Researcher: The target is an HTH merR-type domain-containing protein from Eubacteriales.

Target sequence: MDDVLMRIGEIAAFFGVSVKALRVYEKMGILKPVKVDEKTGYRYYTADQVKQLDAILELRELGFSLLEIQKLLESIMTKEQYMEVLVHKKIMWQDKIFQAQDRIDAIDEVIEKLETSLPPVKLHELTEDERAALLNRIACLDVSLHDLHGRNILTEALWL

Starting minibinder: MKYFRRFLKAILQLAKEGTPESIEKAKVFFEIFLRRFAKSGGGNNPEDAKKFKQAAKRLMKLLFR

The predicted pose of the binder on its target:
Amino acid sequence: MDDVLMRIGEIAAFFGVSVKALRVYEKMGILKPVKVDEKTGYRYYTADQVKQLDAILELRELGFSLLEIQKLLESIMTKEQYMEVLVHKKIMWQDKIFQAQDRIDAIDEVIEKLETSLPPVKLHELTEDERAALLNRIACLDVSLHDLHGRNILTEALWL
Amino acid sequence: MKYFRRFLKAILQLAKEGTPESIEKAKVFFEIFLRRFAKSGGGNNPEDAKKFKQAAKRLMKLLFR
Repeated sequence: MDDVLMRIGEIAAFFGVSVKALRVYEKMGILKPVKVDEKTGYRYYTADQVKQLDAILELRELGFSLLEIQKLLESIMTKEQYMEVLVHKKIMWQDKIFQAQDRIDAIDEVIEKLETSLPPVKLHELTEDERAALLNRIACLDVSLHDLHGRNILTEALWL
Repeated sequence: MKYFRRFLKAILQLAKEGTPESIEKAKVFFEIFLRRFAKSGGGNNPEDAKKFKQAAKRLMKLLFR
């Protein structure tokens, strides 16, 4: 059976990608249409090219950039070399998991500081004991209170 | 499984058109669907996997006669 030709719009709709993204792949030489109709400008792809696009999108889902994919397609690789590329990508993801955990830990520290900071309250609604506790908490917050004026909105929220 | 539903919808639309060309396009997309579905182990949701497996069986019968 001769290969059916598929239009760029049909392929984009099927995969849920934009036509613009497919044009970028064309410009980068990652996937070029087999035919461009000179009168309409419509781009056509073979069944094999649609399968190639499927593979390209899977590499994207694994975290490969378009530049990395371009370089992979330009290279003649043994099975062992391809496996090495995949192992390096796996290590990259493992490092990102470690970095994400560090960020989570840092956010937890910020949350803890906010939980111990004084809530905004109207002073006339406080008992004498509550005012004394408020003063003790202010004294424990440190000398940095006067530096809040020079900080951005995020810094002010973090220290108040 | 949002994209499996999109795949099936596109395949069914082409199969419904029924022309020789649209059937050949449907076969190409169906092959991609089957490969991705098998690779995913049928997805993470057992009920969705059952629905997609049933749809795949129907499409196989419809497209490959």

Modeller: Every structure and outcome here comes from computational prediction, not from measurement.

Researcher: How does the binder mutant Y3->D + F7->M + I11->M + R35->K fare?

Modeller: Binder F7 and I11 rest against target F14, R35 pairs with target D54 and E58, and Y3 has no lasting contact. Predicted affinity is higher, so this becomes the incumbent, the base for further edits. Both methionines still meet F14, while K35 keeps only the D54 salt bridge. Flexible methionines may fit the ring better, but no edit is isolated.

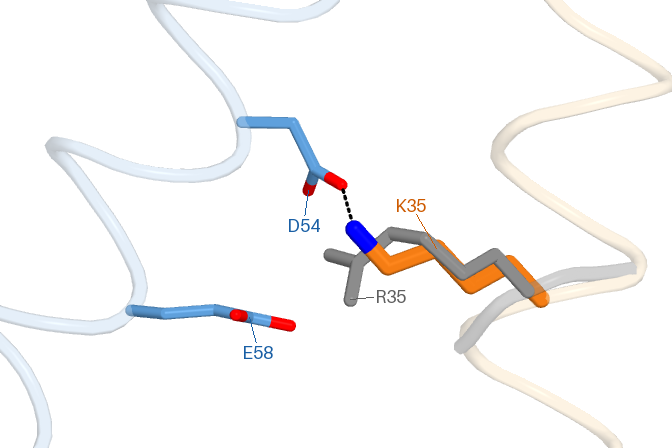
R35->K beside target D54 and E58, with the old side chain gray, the new one orange and target residues blue. Only one of the repeated predictions is pictured each time, with dashes for its possible hydrogen bonds; the text counts only contacts that most of the models share.

Researcher: What about R6->I + M11->Y + E24->D + R36->I?

Modeller: R6 hydrogen-bonds to the backbone of target F14 and F15. M11 touches target F14, E24 target V4, and R36 target F15 and D54. The mutant is far less likely to bind, by the model, and has no reliable placement. Isoleucine cannot replace either arginine's polar bonds, which may contribute.

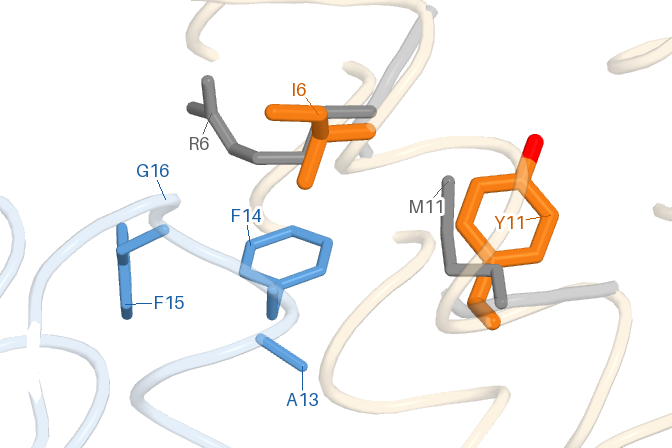
R6->I and M11->Y near target A13, F14, F15 and G16.

Researcher: And M11->S + K25->E + E31->Q + K39->H?

Modeller: M11 covers target F14, while K25, E31 and K39 form salt bridges to target E10, K51 and E58, respectively. This scores far below the incumbent, with no dependable binding geometry. It plausibly sacrifices those charge pairs and puts an acid beside target E10.

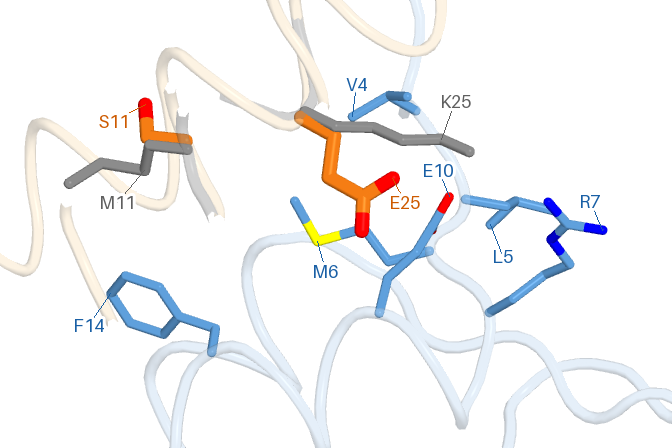
K25->E and M11->S, overlaid on the earlier design's pose, near target M6, E10 and F14.

Researcher: What does A10->H + K25->N + F29->M + R36->A do?

Modeller: A10 touches target F14, K25 spans target V4, M6 and E10, and F29 sits among target M6, E10, F14 and V50. R36 pairs with target D54. Predicted affinity is much lower, and the docking is uncertain. Losing the central ring along with flanking charges is a likely cause.

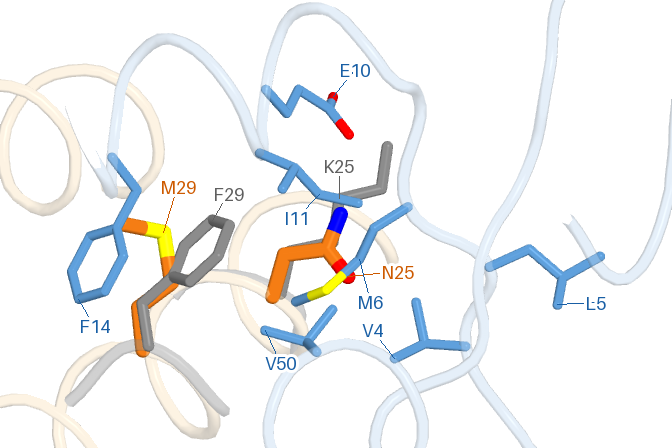
K25->N and F29->M near target V4, M6, E10, F14 and V50.

Researcher: How about K9->R + I32->T?

Modeller: K9 has no regular target partner, whereas I32, on helix 2, lies against target F14, F15, V50, K51 and D54. The pair is predicted to impair binding. R9 stays unengaged, and T32 loses V50 and K51, suggesting that the smaller, polar threonine fills this site less well.

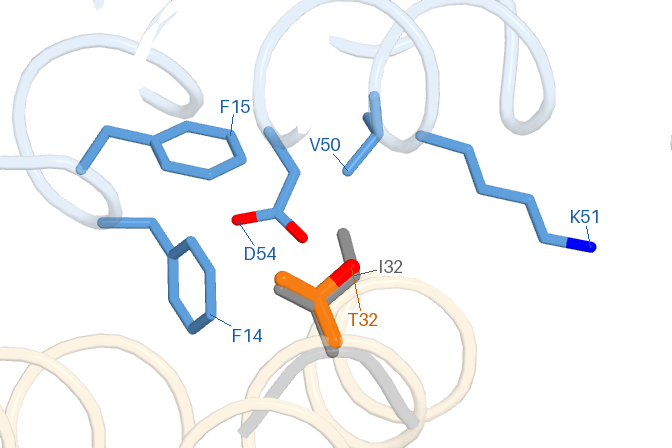
I32->T among target F14, F15, V50, K51 and D54.

Researcher: And M7->E + I32->F?

Modeller: M7 leans on target F14, and I32 occupies that same site. This mutant scores below the incumbent. E7 still reaches F14, but F32 loses target F15, and binder E31 loses its bridge to target K51. The larger ring may displace its neighbours, though the new acid could also cost something.

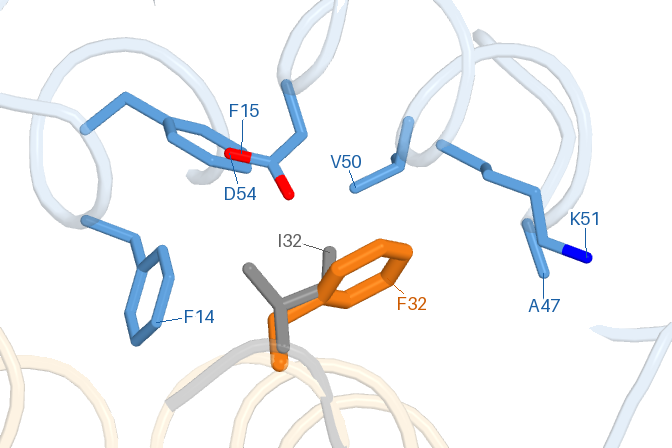
I32->F among target F14, F15, V50, K51 and D54.

Researcher: What happens with M7->F + E31->K?

Modeller: M7 contacts target F14, and E31 pairs with target K51. The combination is predicted to be deleterious. F7 retains F14, but binder M11 loses it, and K31 finds no stable partner. Reversing the charge beside K51 is probably part of the cost.

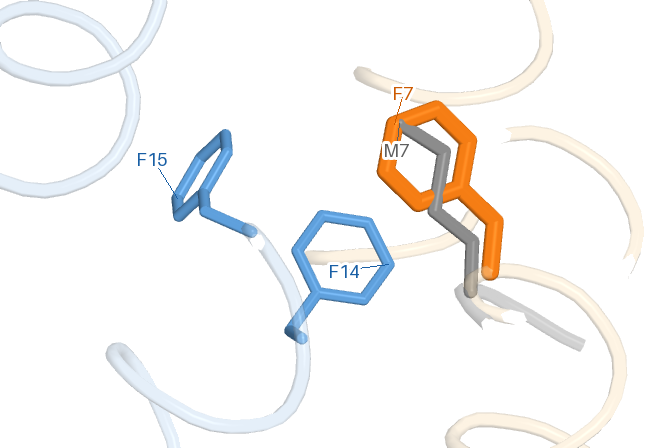
M7->F beside target F14 and F15.

Researcher: And M7->L + E24->K?

Modeller: M7 sits on target F14, and E24 on target V4. Predicted affinity is far lower. Yet both contacts persist, and K24 adds a salt bridge to target D3. Although binder F29 loses target E10, the contacts don't explain so large a drop.

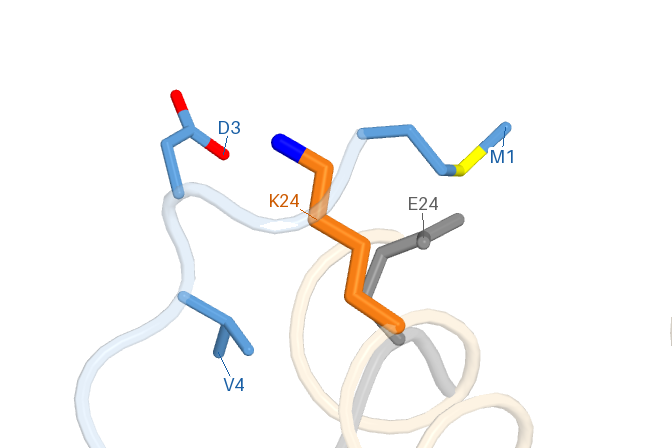
E24->K near target M1, D3 and V4.

Researcher: What comes of A10->V + I32->T?

Modeller: A10, on helix 1, meets target F14, while I32 reaches across to target V50 and K51. The pair is predicted to be about neutral, so the incumbent stays. T32 again loses V50 and K51, but V10 adds target A13, whose backbone also gains a hydrogen bond from binder R6. Those gains may offset the threonine.

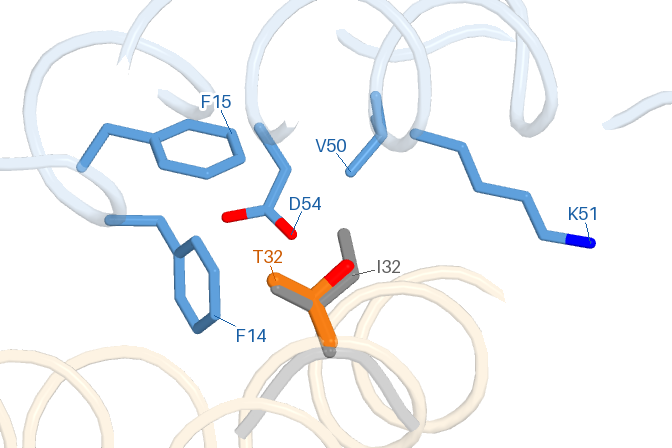
I32->T with target F14, F15, V50, K51 and D54.

Researcher: How does K25->L + F29->Y compare?

Modeller: Both original residues touch target M6 and E10, with K25 supplying a salt bridge to E10. By the model, this mutant is much less likely to bind, and no trustworthy complex emerges. Leucine cannot keep the bridge, and tyrosine's hydroxyl may suit the largely nonpolar site poorly.

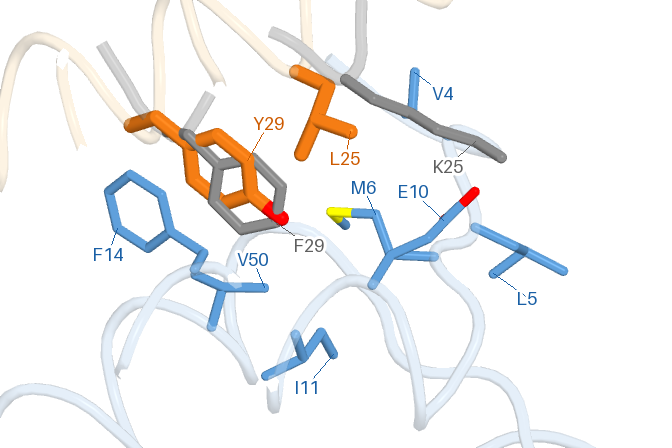
F29->Y and K25->L near target M6, E10, F14 and V50.

Researcher: What about E21->F + E24->Q + F29->I + K39->H?

Modeller: E21 grazes target V4 and E24 rests on it. F29 lies between target M6 and F14, and K39 pairs with target E58. These edits are predicted to impair binding severely, leaving the binder's position unresolved. The missing ring and weakened charge pairing could both matter.

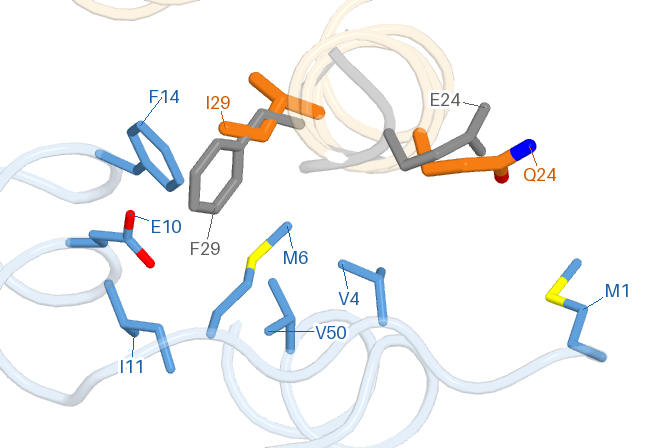
F29->I and E24->Q near target V4, M6, F14 and V50.

Researcher: And F29->Y + R36->V?

Modeller: F29 contacts target M6, E10, F14 and V50, while R36 touches target F15 and bridges to D54. Predicted affinity is lower. Y29 keeps its neighbours except E10, and V36 only brushes D54. The lost bridge, the added hydroxyl or both may be responsible.

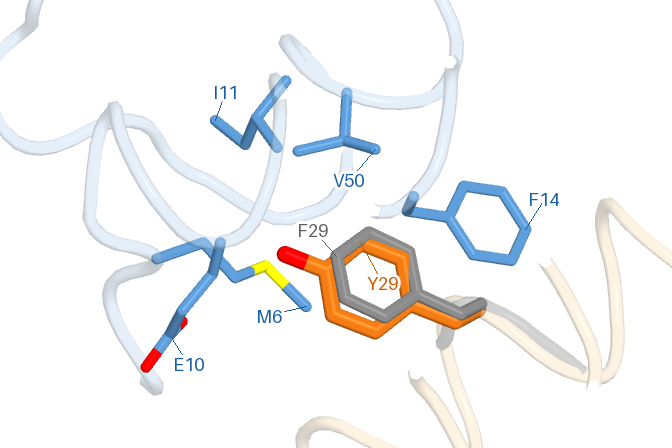
F29->Y among target M6, E10, I11, F14 and V50.

Researcher: What does K25->V + F33->N give?

Modeller: K25 runs along target V4 and M6 to E10, while F33 just skims target F14. The mutant scores far below the incumbent, without a convincing bound arrangement. Valine lacks lysine's reach and charge, and asparagine might destabilize the binder's helix 2.

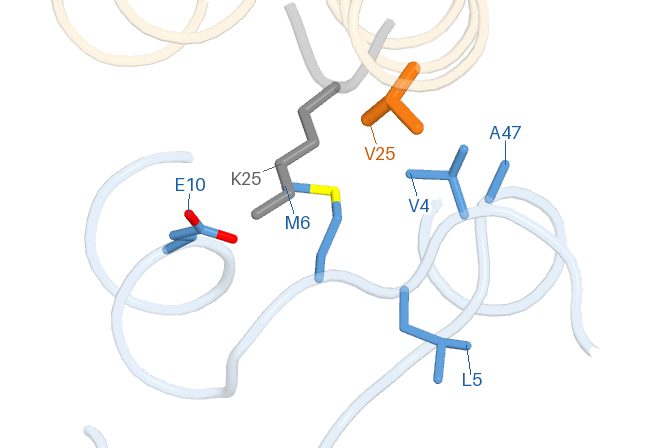
K25->V near target V4, M6, E10 and A47.

Researcher: And E24->L + F29->I?

Modeller: E24 touches target V4, and F29 fills the site beside target F14. This pair is predicted to be strongly deleterious. L24 keeps V4, but I29 loses target E10 and V50, and binder A10 and M11 come off F14. Isoleucine may be too short to seat the helices as phenylalanine does.

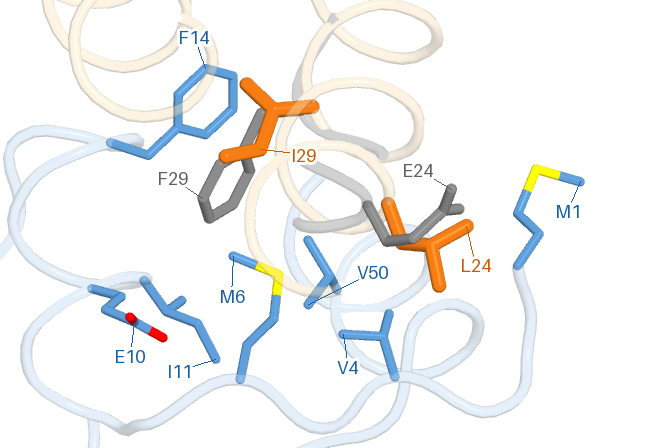
F29->I and E24->L near target V4, M6, E10, F14 and V50.

Researcher: How about A10->V + F64->Y?

Modeller: A10 touches target F14, and F64, in a loop, has no persistent target contact. The pair is predicted to improve binding and becomes the incumbent. V10 covers target A13 as well as F14, binder V28 regains target V50, and Y64 remains unengaged. Valine's extra nonpolar surface is the likelier cause, consistent with its apparent compensation for I32->T, though it is never tested alone.

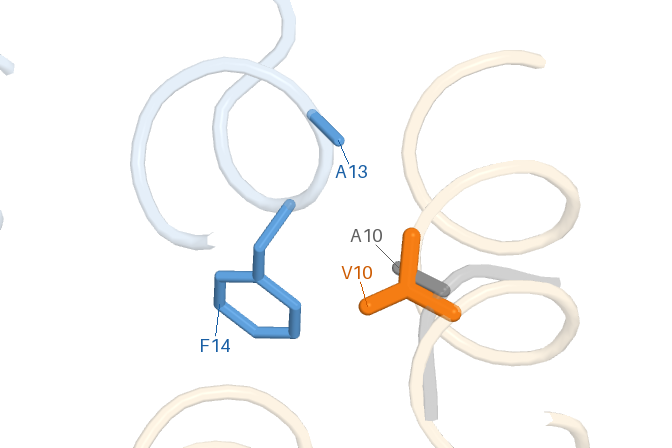
A10->V beside target A13 and F14.

Researcher: What happens with M7->Q + V10->Q + F29->W + K35->S?

Modeller: M7, V10 and F29 surround target F14, and K35 pairs with target D54. This scores below the new incumbent. Q7 and Q10 hydrogen-bond to the target backbone at F14 and E10, respectively, and W29 adds target I11 and F15. However, S35 loses the bridge, binder M11 leaves F14, and binder R6 loses target F15 and G16. The added contacts may not repay those losses.

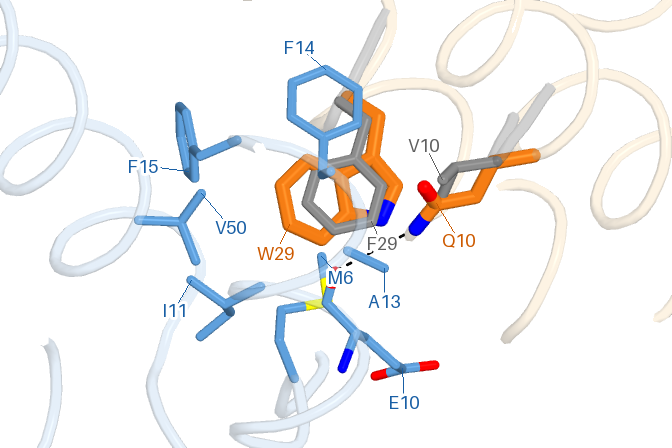
F29->W and V10->Q near target E10, I11, A13, F14 and F15.

Researcher: And N45->P + K57->E?

Modeller: Neither N45, in a loop, nor K57, on helix 3, consistently touches the target. The mutant is less likely to bind, by the model. The replacements are equally unengaged, so the contacts offer no explanation.

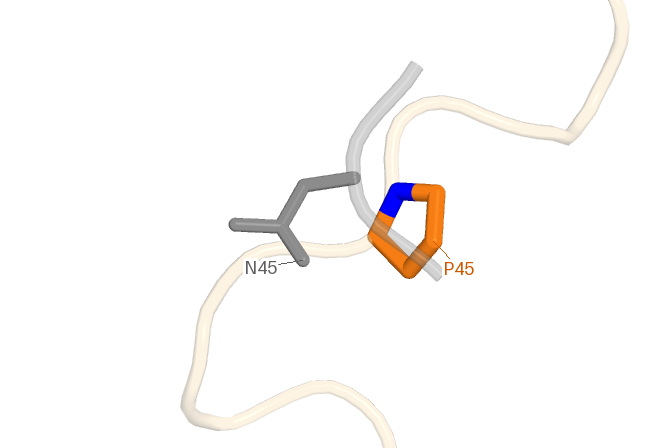
N45->P, with no target residue near enough to show.

Researcher: What about R6->W + M7->R + F29->R + K35->R?

Modeller: R6 holds the target backbone at F14 and F15, M7 and F29 flank target F14, and K35 bridges to target D54. Predicted affinity is much lower, and the model settles on no clear complex. Burying charge near F14 and disrupting the backbone bonds are plausible causes.

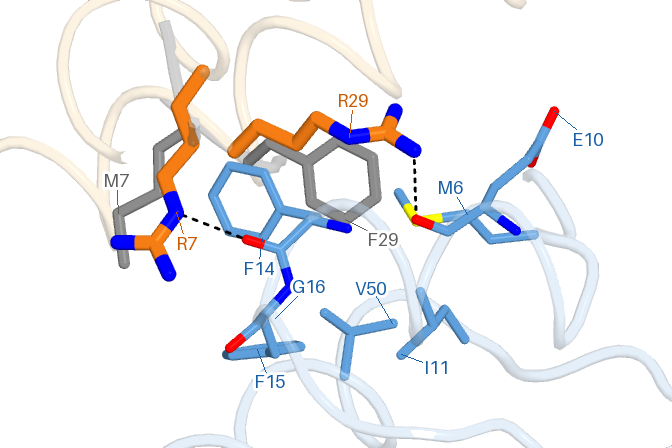
F29->R and M7->R near target M6, F14, F15 and V50.

Researcher: Which design is best overall?

Modeller: The one carrying Y3->D + F7->M + A10->V + I11->M + R35->K + F64->Y. It scores far above the start, with a confidently predicted interface.

Final sequence: MKDFRRMLKVMLQLAKEGTPESIEKAKVFFEIFLKRFAKSGGGNNPEDAKKFKQAAKRLMKLLYR

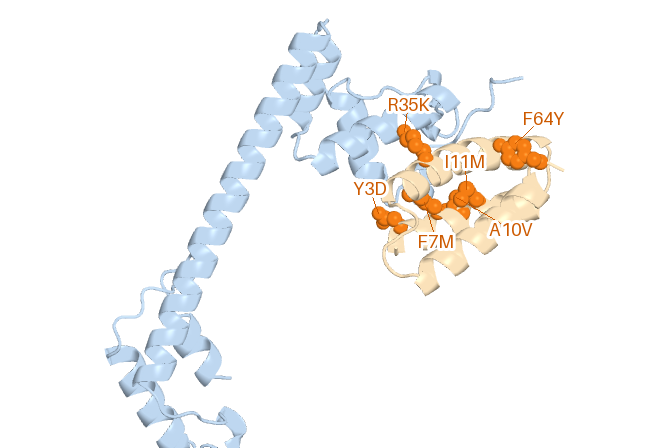
The final complex, with the target pale blue, the binder pale orange and side chains that differ from the start as orange spheres.

Researcher: What does this target want from a binder?

Modeller: The predictions favor a nonpolar collar around target F14. Binder helix 1 supplies M7, V10 and M11, and helix 2 supplies F29 and I32, with V28 extending the patch over target M6, A47 and V50. Around it, they favor binder R6 for backbone hydrogen bonds, E24 beside target V4, and complementary charges: K25 for target E10, E31 for target K51, K35 and R36 for target D54, and K39 for target E58.

Because the edits come in groups, individual preferences are inferences. Still, every mutant replacing binder K25 or F29 scores below its incumbent. The predictions also argue against stripping the charged rim, putting polar side chains in the collar, or enlarging binder I32 to a ring.